# Side-chain swaps in a nanobody against a TetR/AcrR family protein

The target is a TetR/AcrR family transcriptional regulator C-terminal ligand-binding domain-containing protein from Actinomycetes.

Target sequence: MAAYRRLATTAPLPDTGTLRGDVLELLRGANRHWSSPLGAILRELLSAAGGATDFLAQLQDRSGEAAAAPWLTVLGRAVARGEVAPEALHPRVATVAVVLLRNEFVVRGVPTAPDDVLVEITDEVYLPLVRSRGTAPG

Starting nanobody, numbered sequentially: QVQLVESGGALVQPGGSLRLSCAASGFPIENAVVRWYRQAPGKEREWVAGMLLALGVPSYEDSVKGRFTISRDDARNTVYLQMNSLKPEDTAVYYCNVFLGGDYWGQGTQVTVSS

This is the structural model for those sequences.
């Protein structure tokens, strides 16, 4: 995964000692952001555009790239602890949890995601996915 | 052939500092996961610190946070563990572990913190 060699972040991020704890804290932070007045404005812009995809894709790309760095940092710490293999550092894998959370707001239109949905994303999707990377017998 | 050599272990007084080195030969470590472990007499080996070198993001066990710092020198293919404010409970054999498609271990270096 050559794309990760130059990536570095110094942002203050959760450091709970486990991947699960850090993922939950990242999701809770993202949930507060999407639940905020700014998040509501963004959802209204997406709805009003009605599939005007070029403008929205540019907004989502810039927002998505900025959101990826925290996830790569948290996964990198988990790799350093031996909790997951370096193969978990795939761009699509690293960010899948926040994509699922975004779906709650953008597609399902919730004003906030209940915490048990964040736990479900973490425990039923994210952790099994990242933990399976690099463990397949050849 | 991959080889790891730890050095820098010594006898120091409480509050002292040491810098451990882990020199790798046989492959470049710049894309490896480097970890430091320690094993006190009669105890199981425990993880102390680690870093995925490509990302440069270190992680530390709680009892060493703020006292120990992991760093690297790519030109010398070497990783360091700077240990400050040493305590008697830090007494252990310290091991370097390098993961790159497999685990490689050094033979360890003894750190003793005693008056």

All structures and binding outcomes here are computed predictions, not measurements.

## 1. A54K/F99Y

Next to the starting design, the A54K/F99Y variant is predicted to bind better. In CDR3, Y99 rests against target P86 as phenylalanine does, adding a hydroxyl while keeping a favorable pairing of aromatic ring and proline. In CDR2, A54 grazes target Y4 and R5, whereas K54 has no steady partner, and binder V57 loses its contact with target R77. The contacts do not explain the gain, but this variant becomes the running best.

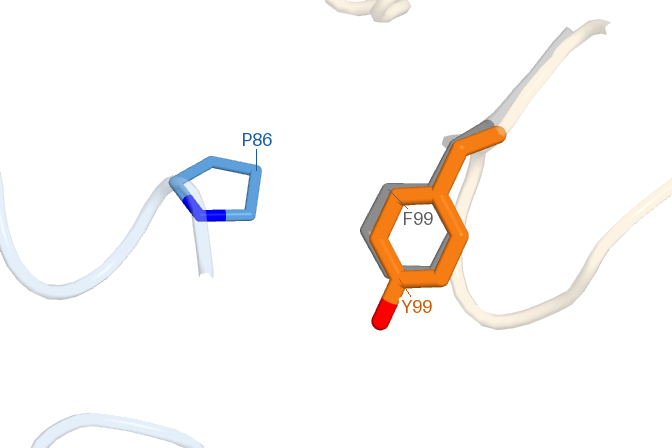
F99Y beside target P86, with the old side chain in gray, the new one in orange and the target in blue. Throughout, dashed lines are the polar contacts of just the one model drawn; a bond that most other predictions lack is treated as absent in the text.

## 2. G50K/Y99F

Predicted binding after G50K/Y99F is sharply reduced, with no reliable placement of the nanobody, and both swaps are dropped. Binder G50 lies just within reach of target A80, where a long lysine may not fit. Since Y99F merely restores the starting residue, G50K is the likelier cause.

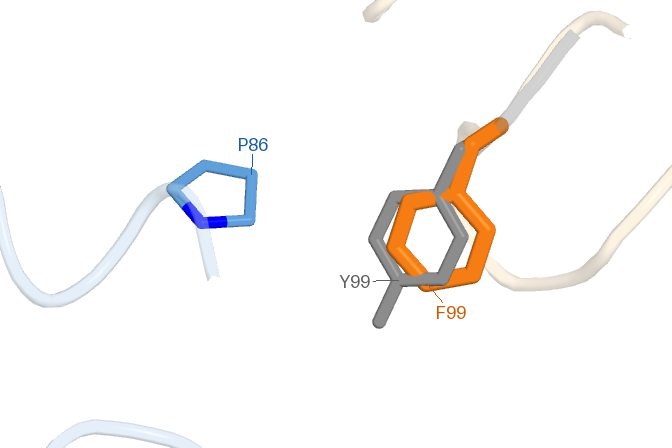
Y99F near target P86, with the variant laid onto the earlier design's pose.

## 3. L52G/Y99D

Against the target, the modelled L52G/Y99D variant performs far worse than the running best and is discarded. No credible complex emerges. Glycine removes the leucine side chain that covers target V79 and L89, while aspartate replaces the ring on target P86 with a small, charged group. Either loss of nonpolar surface could be responsible.

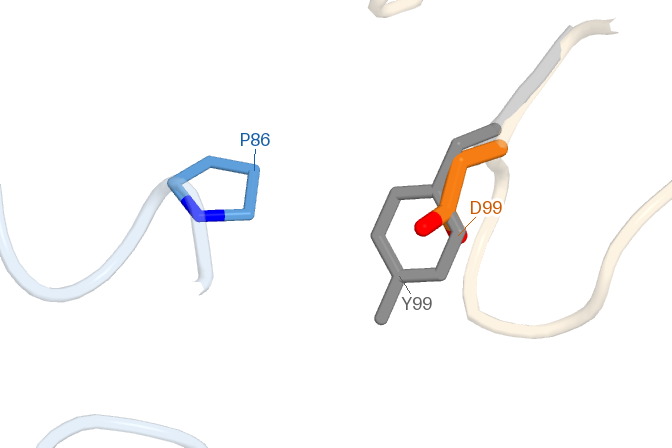
Y99D near target P86, superimposed on the earlier pose.

## 4. G50P/P58A

Relative to the running best, G50P/P58A seems to strongly disfavor the predicted complex, and neither swap is kept. Before the change, binder G50 and P58 only brush target A80 and R77, respectively; afterward, the pose is uncertain. Such light contacts explain little, but exchanging flexible glycine for proline while removing another proline may reshape CDR2.

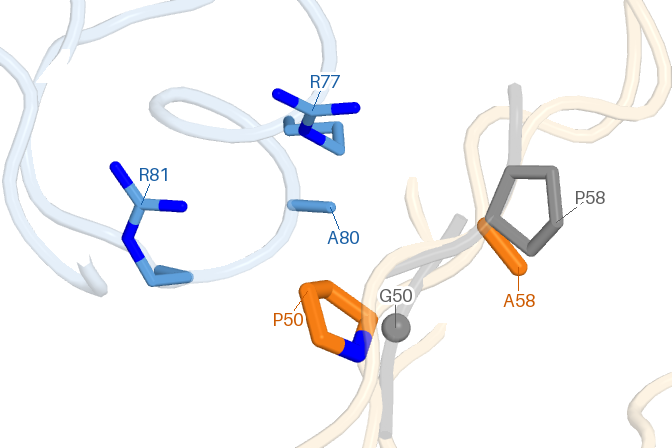
G50P/P58A laid onto the earlier pose, with target R77, A80 and R81.

## 5. L55F/Y99F

L55F/Y99F probably impairs binding severely, as the prediction finds no dependable pose, so the running best stands. Binder L55 lies against target L89, and a broader, rigid ring may fit there poorly. Loss of the hydroxyl from binder Y99 could also contribute.

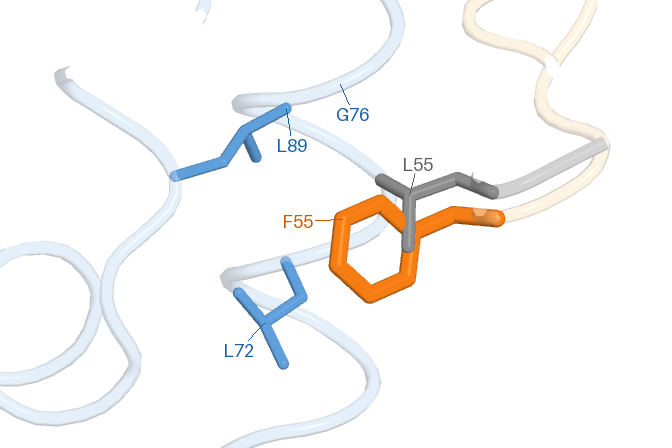
L55F with target L72, G76 and L89.

## 6. V33L/G50S

The computed verdict on V33L/G50S is strongly detrimental, and the variant is set aside without a convincing pose. In the running best, V33 of CDR1 meets target V79 and P86, and binder G50 skims target A80. Both swaps add bulk near the same target helix, which suggests crowding at one or both sites.

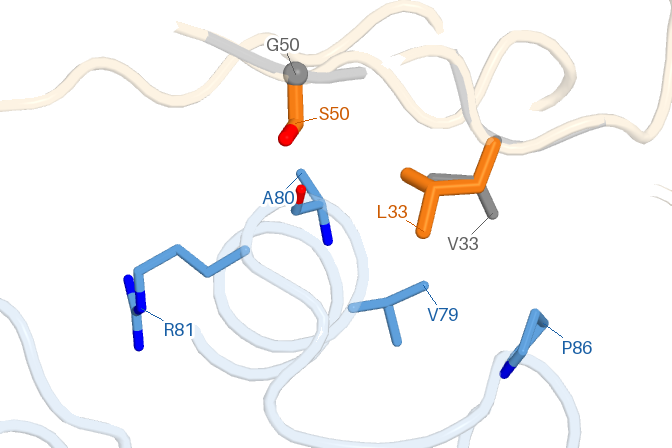
V33L/G50S superimposed on the earlier pose, with target V79, A80, R81 and P86.

## 7. L52E/P58T

Next to the running best, the L52E/P58T variant is expected to bind better. Binder E52 gives up leucine's contact with target V79 but keeps the one with L89, plausibly through its methylene groups. Binder T58, like the proline, only grazes target R77, yet neighboring V57 now settles against target G76 and R77. A freer CDR2 backbone might allow this, although neither swap is tested alone. Both are carried forward.

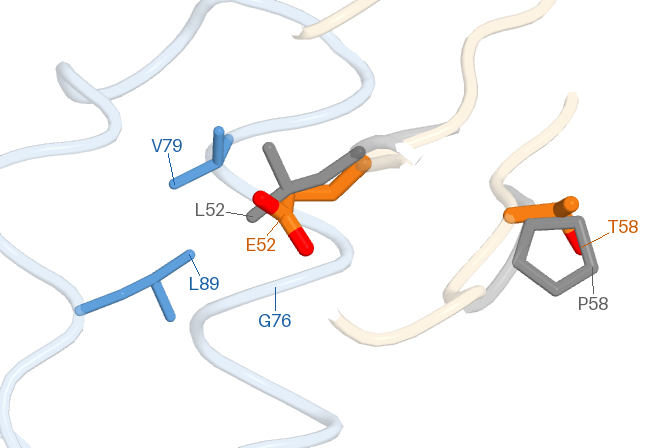
L52E/P58T with target G76, V79 and L89.

## 8. E52W/Y99K

Modelled binding after E52W/Y99K is greatly reduced, leaving no trustworthy pose, and the swaps are rejected. Tryptophan may be too large for the place E52 occupies beside target L89. Lysine, meanwhile, offers target P86 a flexible, charged chain instead of a flat ring.

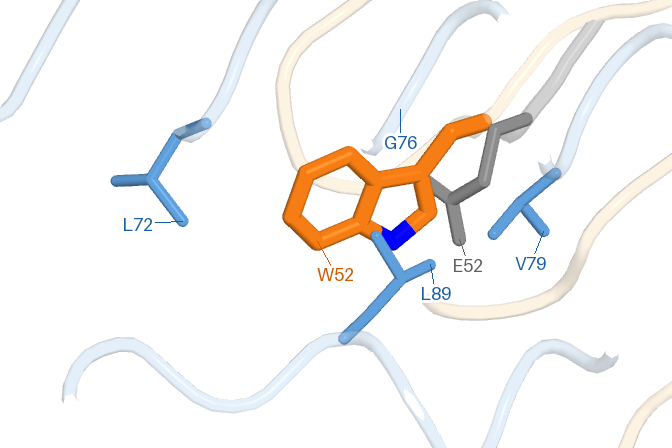
E52W with target L72, G76, V79 and L89.

## 9. E52R/T58D

In the prediction, E52R/T58D performs far worse than the running best and is not retained. Arginine lengthens the side chain beside target L89 and reverses its charge. Aspartate could in principle pair with target R77, which binder T58 lightly touches, but no reliable complex forms to show such a pairing or identify the harmful swap.

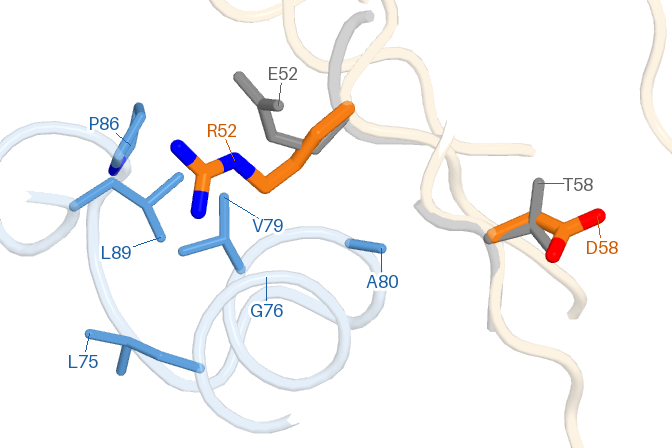
E52R/T58D laid onto the earlier pose, with target L75, G76, V79, A80, P86 and L89.

## 10. V33A/R35F

Relative to the running best, V33A/R35F appears to weigh heavily against complex formation, with no well-defined predicted pose, and it is discarded. Binder R35 donates hydrogen bonds to the backbone of target V79 and A80, near a helix end where carbonyl oxygens are typically available. A phenylalanine side chain cannot do this. Alanine also shortens the reach of position 33 toward target V79 and P86.

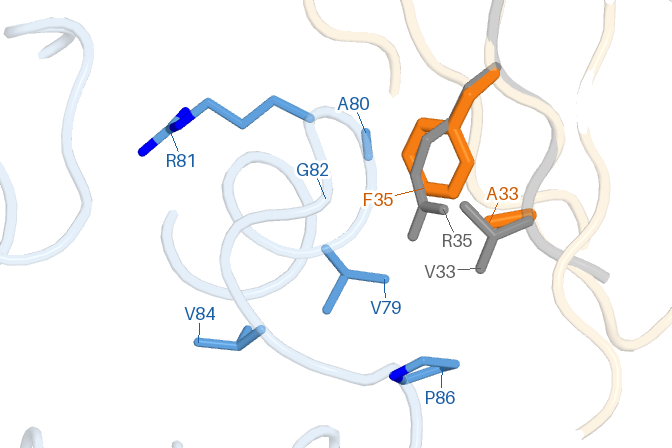
V33A/R35F superimposed on the earlier pose, with target V79, A80, R81, G82, V84 and P86.

## 11. R35I/E52A

R35I/E52A is predicted to impair binding severely, and the running best remains. The nanobody again lacks a settled position. Isoleucine cannot replace arginine's hydrogen bonds to the target backbone, and alanine offers target L89 less surface than glutamate does. Both losses may matter.

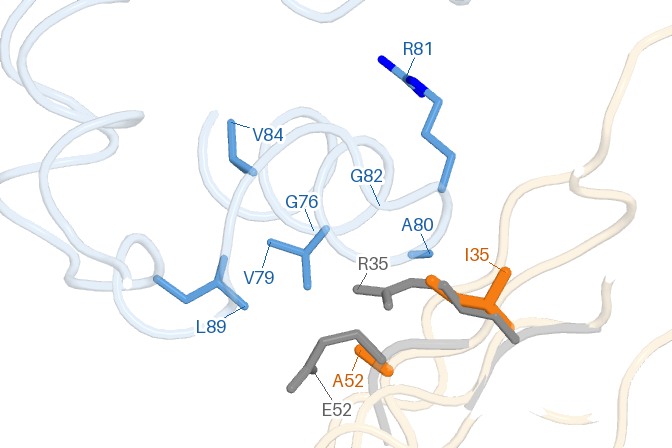
R35I/E52A laid onto the earlier pose, with target residues including G76, V79, A80 and L89.

## 12. R35N/E52F

For R35N/E52F, the computed verdict is strongly detrimental, with no credible pose, so neither swap survives. Asparagine can donate hydrogen bonds but is probably too short to reach the backbone of target V79 and A80. Phenylalanine may separately crowd target L89, so the failure cannot be assigned to binder position 35 alone.

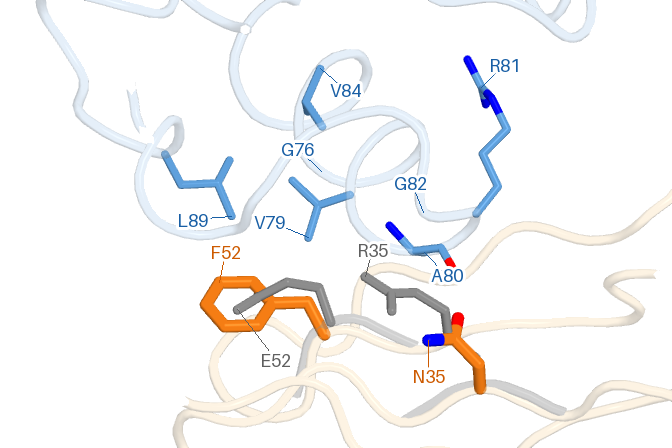
R35N/E52F superimposed on the earlier pose, with target residues including G76, V79, A80 and L89.

## 13. L53S/V57I

Next to the running best, the L53S/V57I variant is predicted to bind better. Binder I57 keeps valine's contacts with target G76 and R77, while position 53 has no lasting contact before or after. Nearby, binder E52 now reaches target G76, and binder K54 lies against target L89 and hydrogen-bonds to its backbone. The larger isoleucine, the smaller polar serine, or both may help CDR2 sit more closely. This variant becomes the running best.

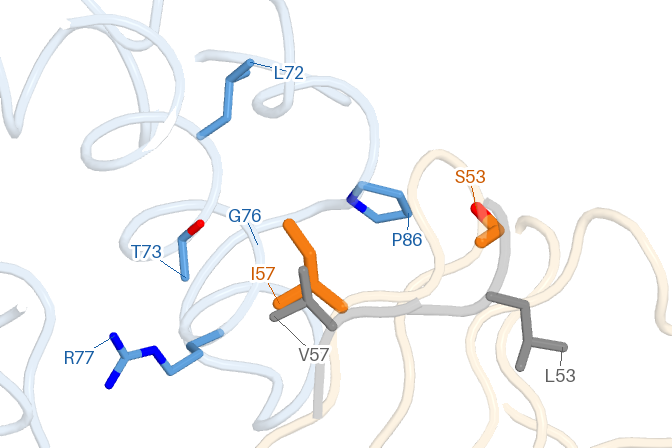
L53S/V57I with target L72, T73, G76, R77 and P86.

## 14. S59Q/Y99I

Predicted binding after S59Q/Y99I is reduced, and the variant is dropped. Binder Q59 keeps serine's contact with target R77, reaches A80 and R81, and hydrogen-bonds to the latter. Binder I99 still meets target P86, while binder R35 and I57 gain contacts with target G82 and T73, respectively.

However, binder R35 and K54 lose their hydrogen bonds to the backbone of target A80 and L89, and binder E52 leaves target G76. These losses, perhaps with that of the aromatic ring, seem to outweigh the additions.

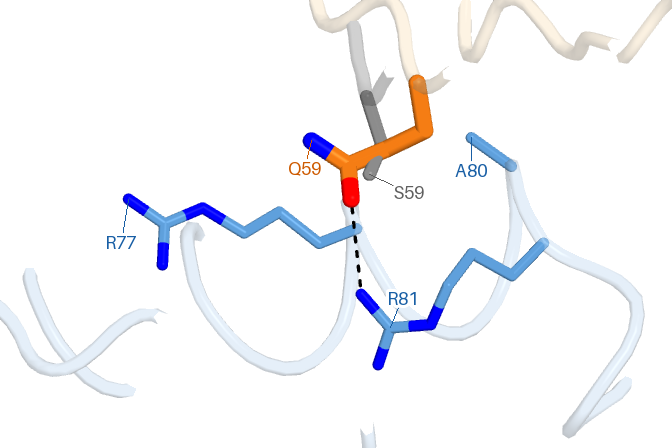
S59Q with target R77, A80 and R81.

## 15. P28L/N31K

Against the target, the modelled P28L/N31K variant performs about on par with the running best and is not adopted. Neither CDR1 position holds a steady target contact with its old or new side chain, which probably explains the tolerance.

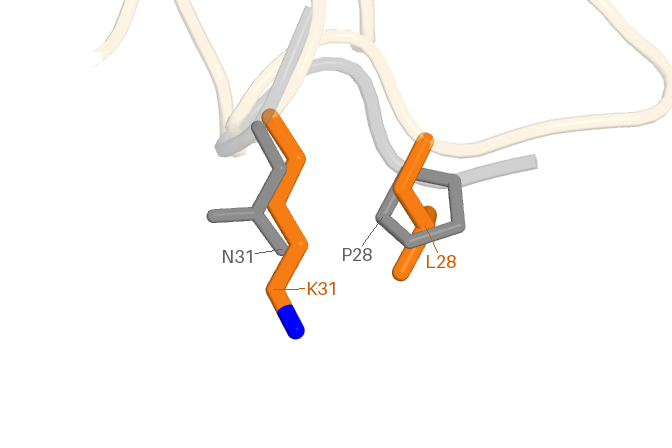
P28L/N31K, with no target residue close enough to be drawn.

## The resulting design and what the target favors

The best design overall is variant 13, which carries L52E/L53S/A54K/V57I/P58T/F99Y. It is predicted to bind far better than the start, with moderate confidence in the interface.

Final sequence: QVQLVESGGALVQPGGSLRLSCAASGFPIENAVVRWYRQAPGKEREWVAGMESKLGITSYEDSVKGRFTISRDDARNTVYLQMNSLKPEDTAVYYCNVYLGGDYWGQGTQVTVSS

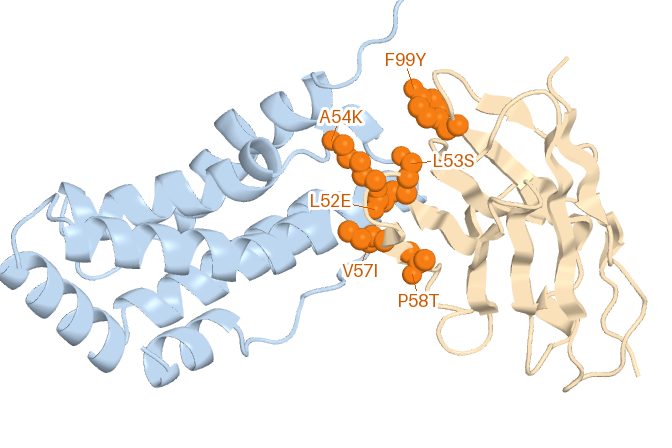
The final complex, with the target in pale blue, the binder in pale orange and side chains that differ from the start as orange spheres.

The predictions favor a binder that combines hydrogen bonds to the target backbone with closely fitted packing. A long donor, binder R35, reaches the backbone of target V79 and A80, and framework W47 also bonds to that of A80. Framework K65 forms a salt bridge with target D15, although neither framework position is varied.

For packing, the favored design sets compact V33 and aromatic Y99 against target P86. Its E52, K54 and L55 offer aliphatic carbons to target L89, with K54 also bonding to that residue's backbone. Its branched I57 covers target G76 and R77, and its small S59 adjoins the latter.

The predictions disfavor variants that replace binder R35, enlarge G50, resize V33, lose the ring at 99, or put a ring at 52 or 55. Variants with glycine, alanine or arginine at 52 also fare poorly. Because every swap comes paired with another, these preferences are inferences, and they suggest avoiding extra contacts that come at the cost of hydrogen bonds to the target backbone.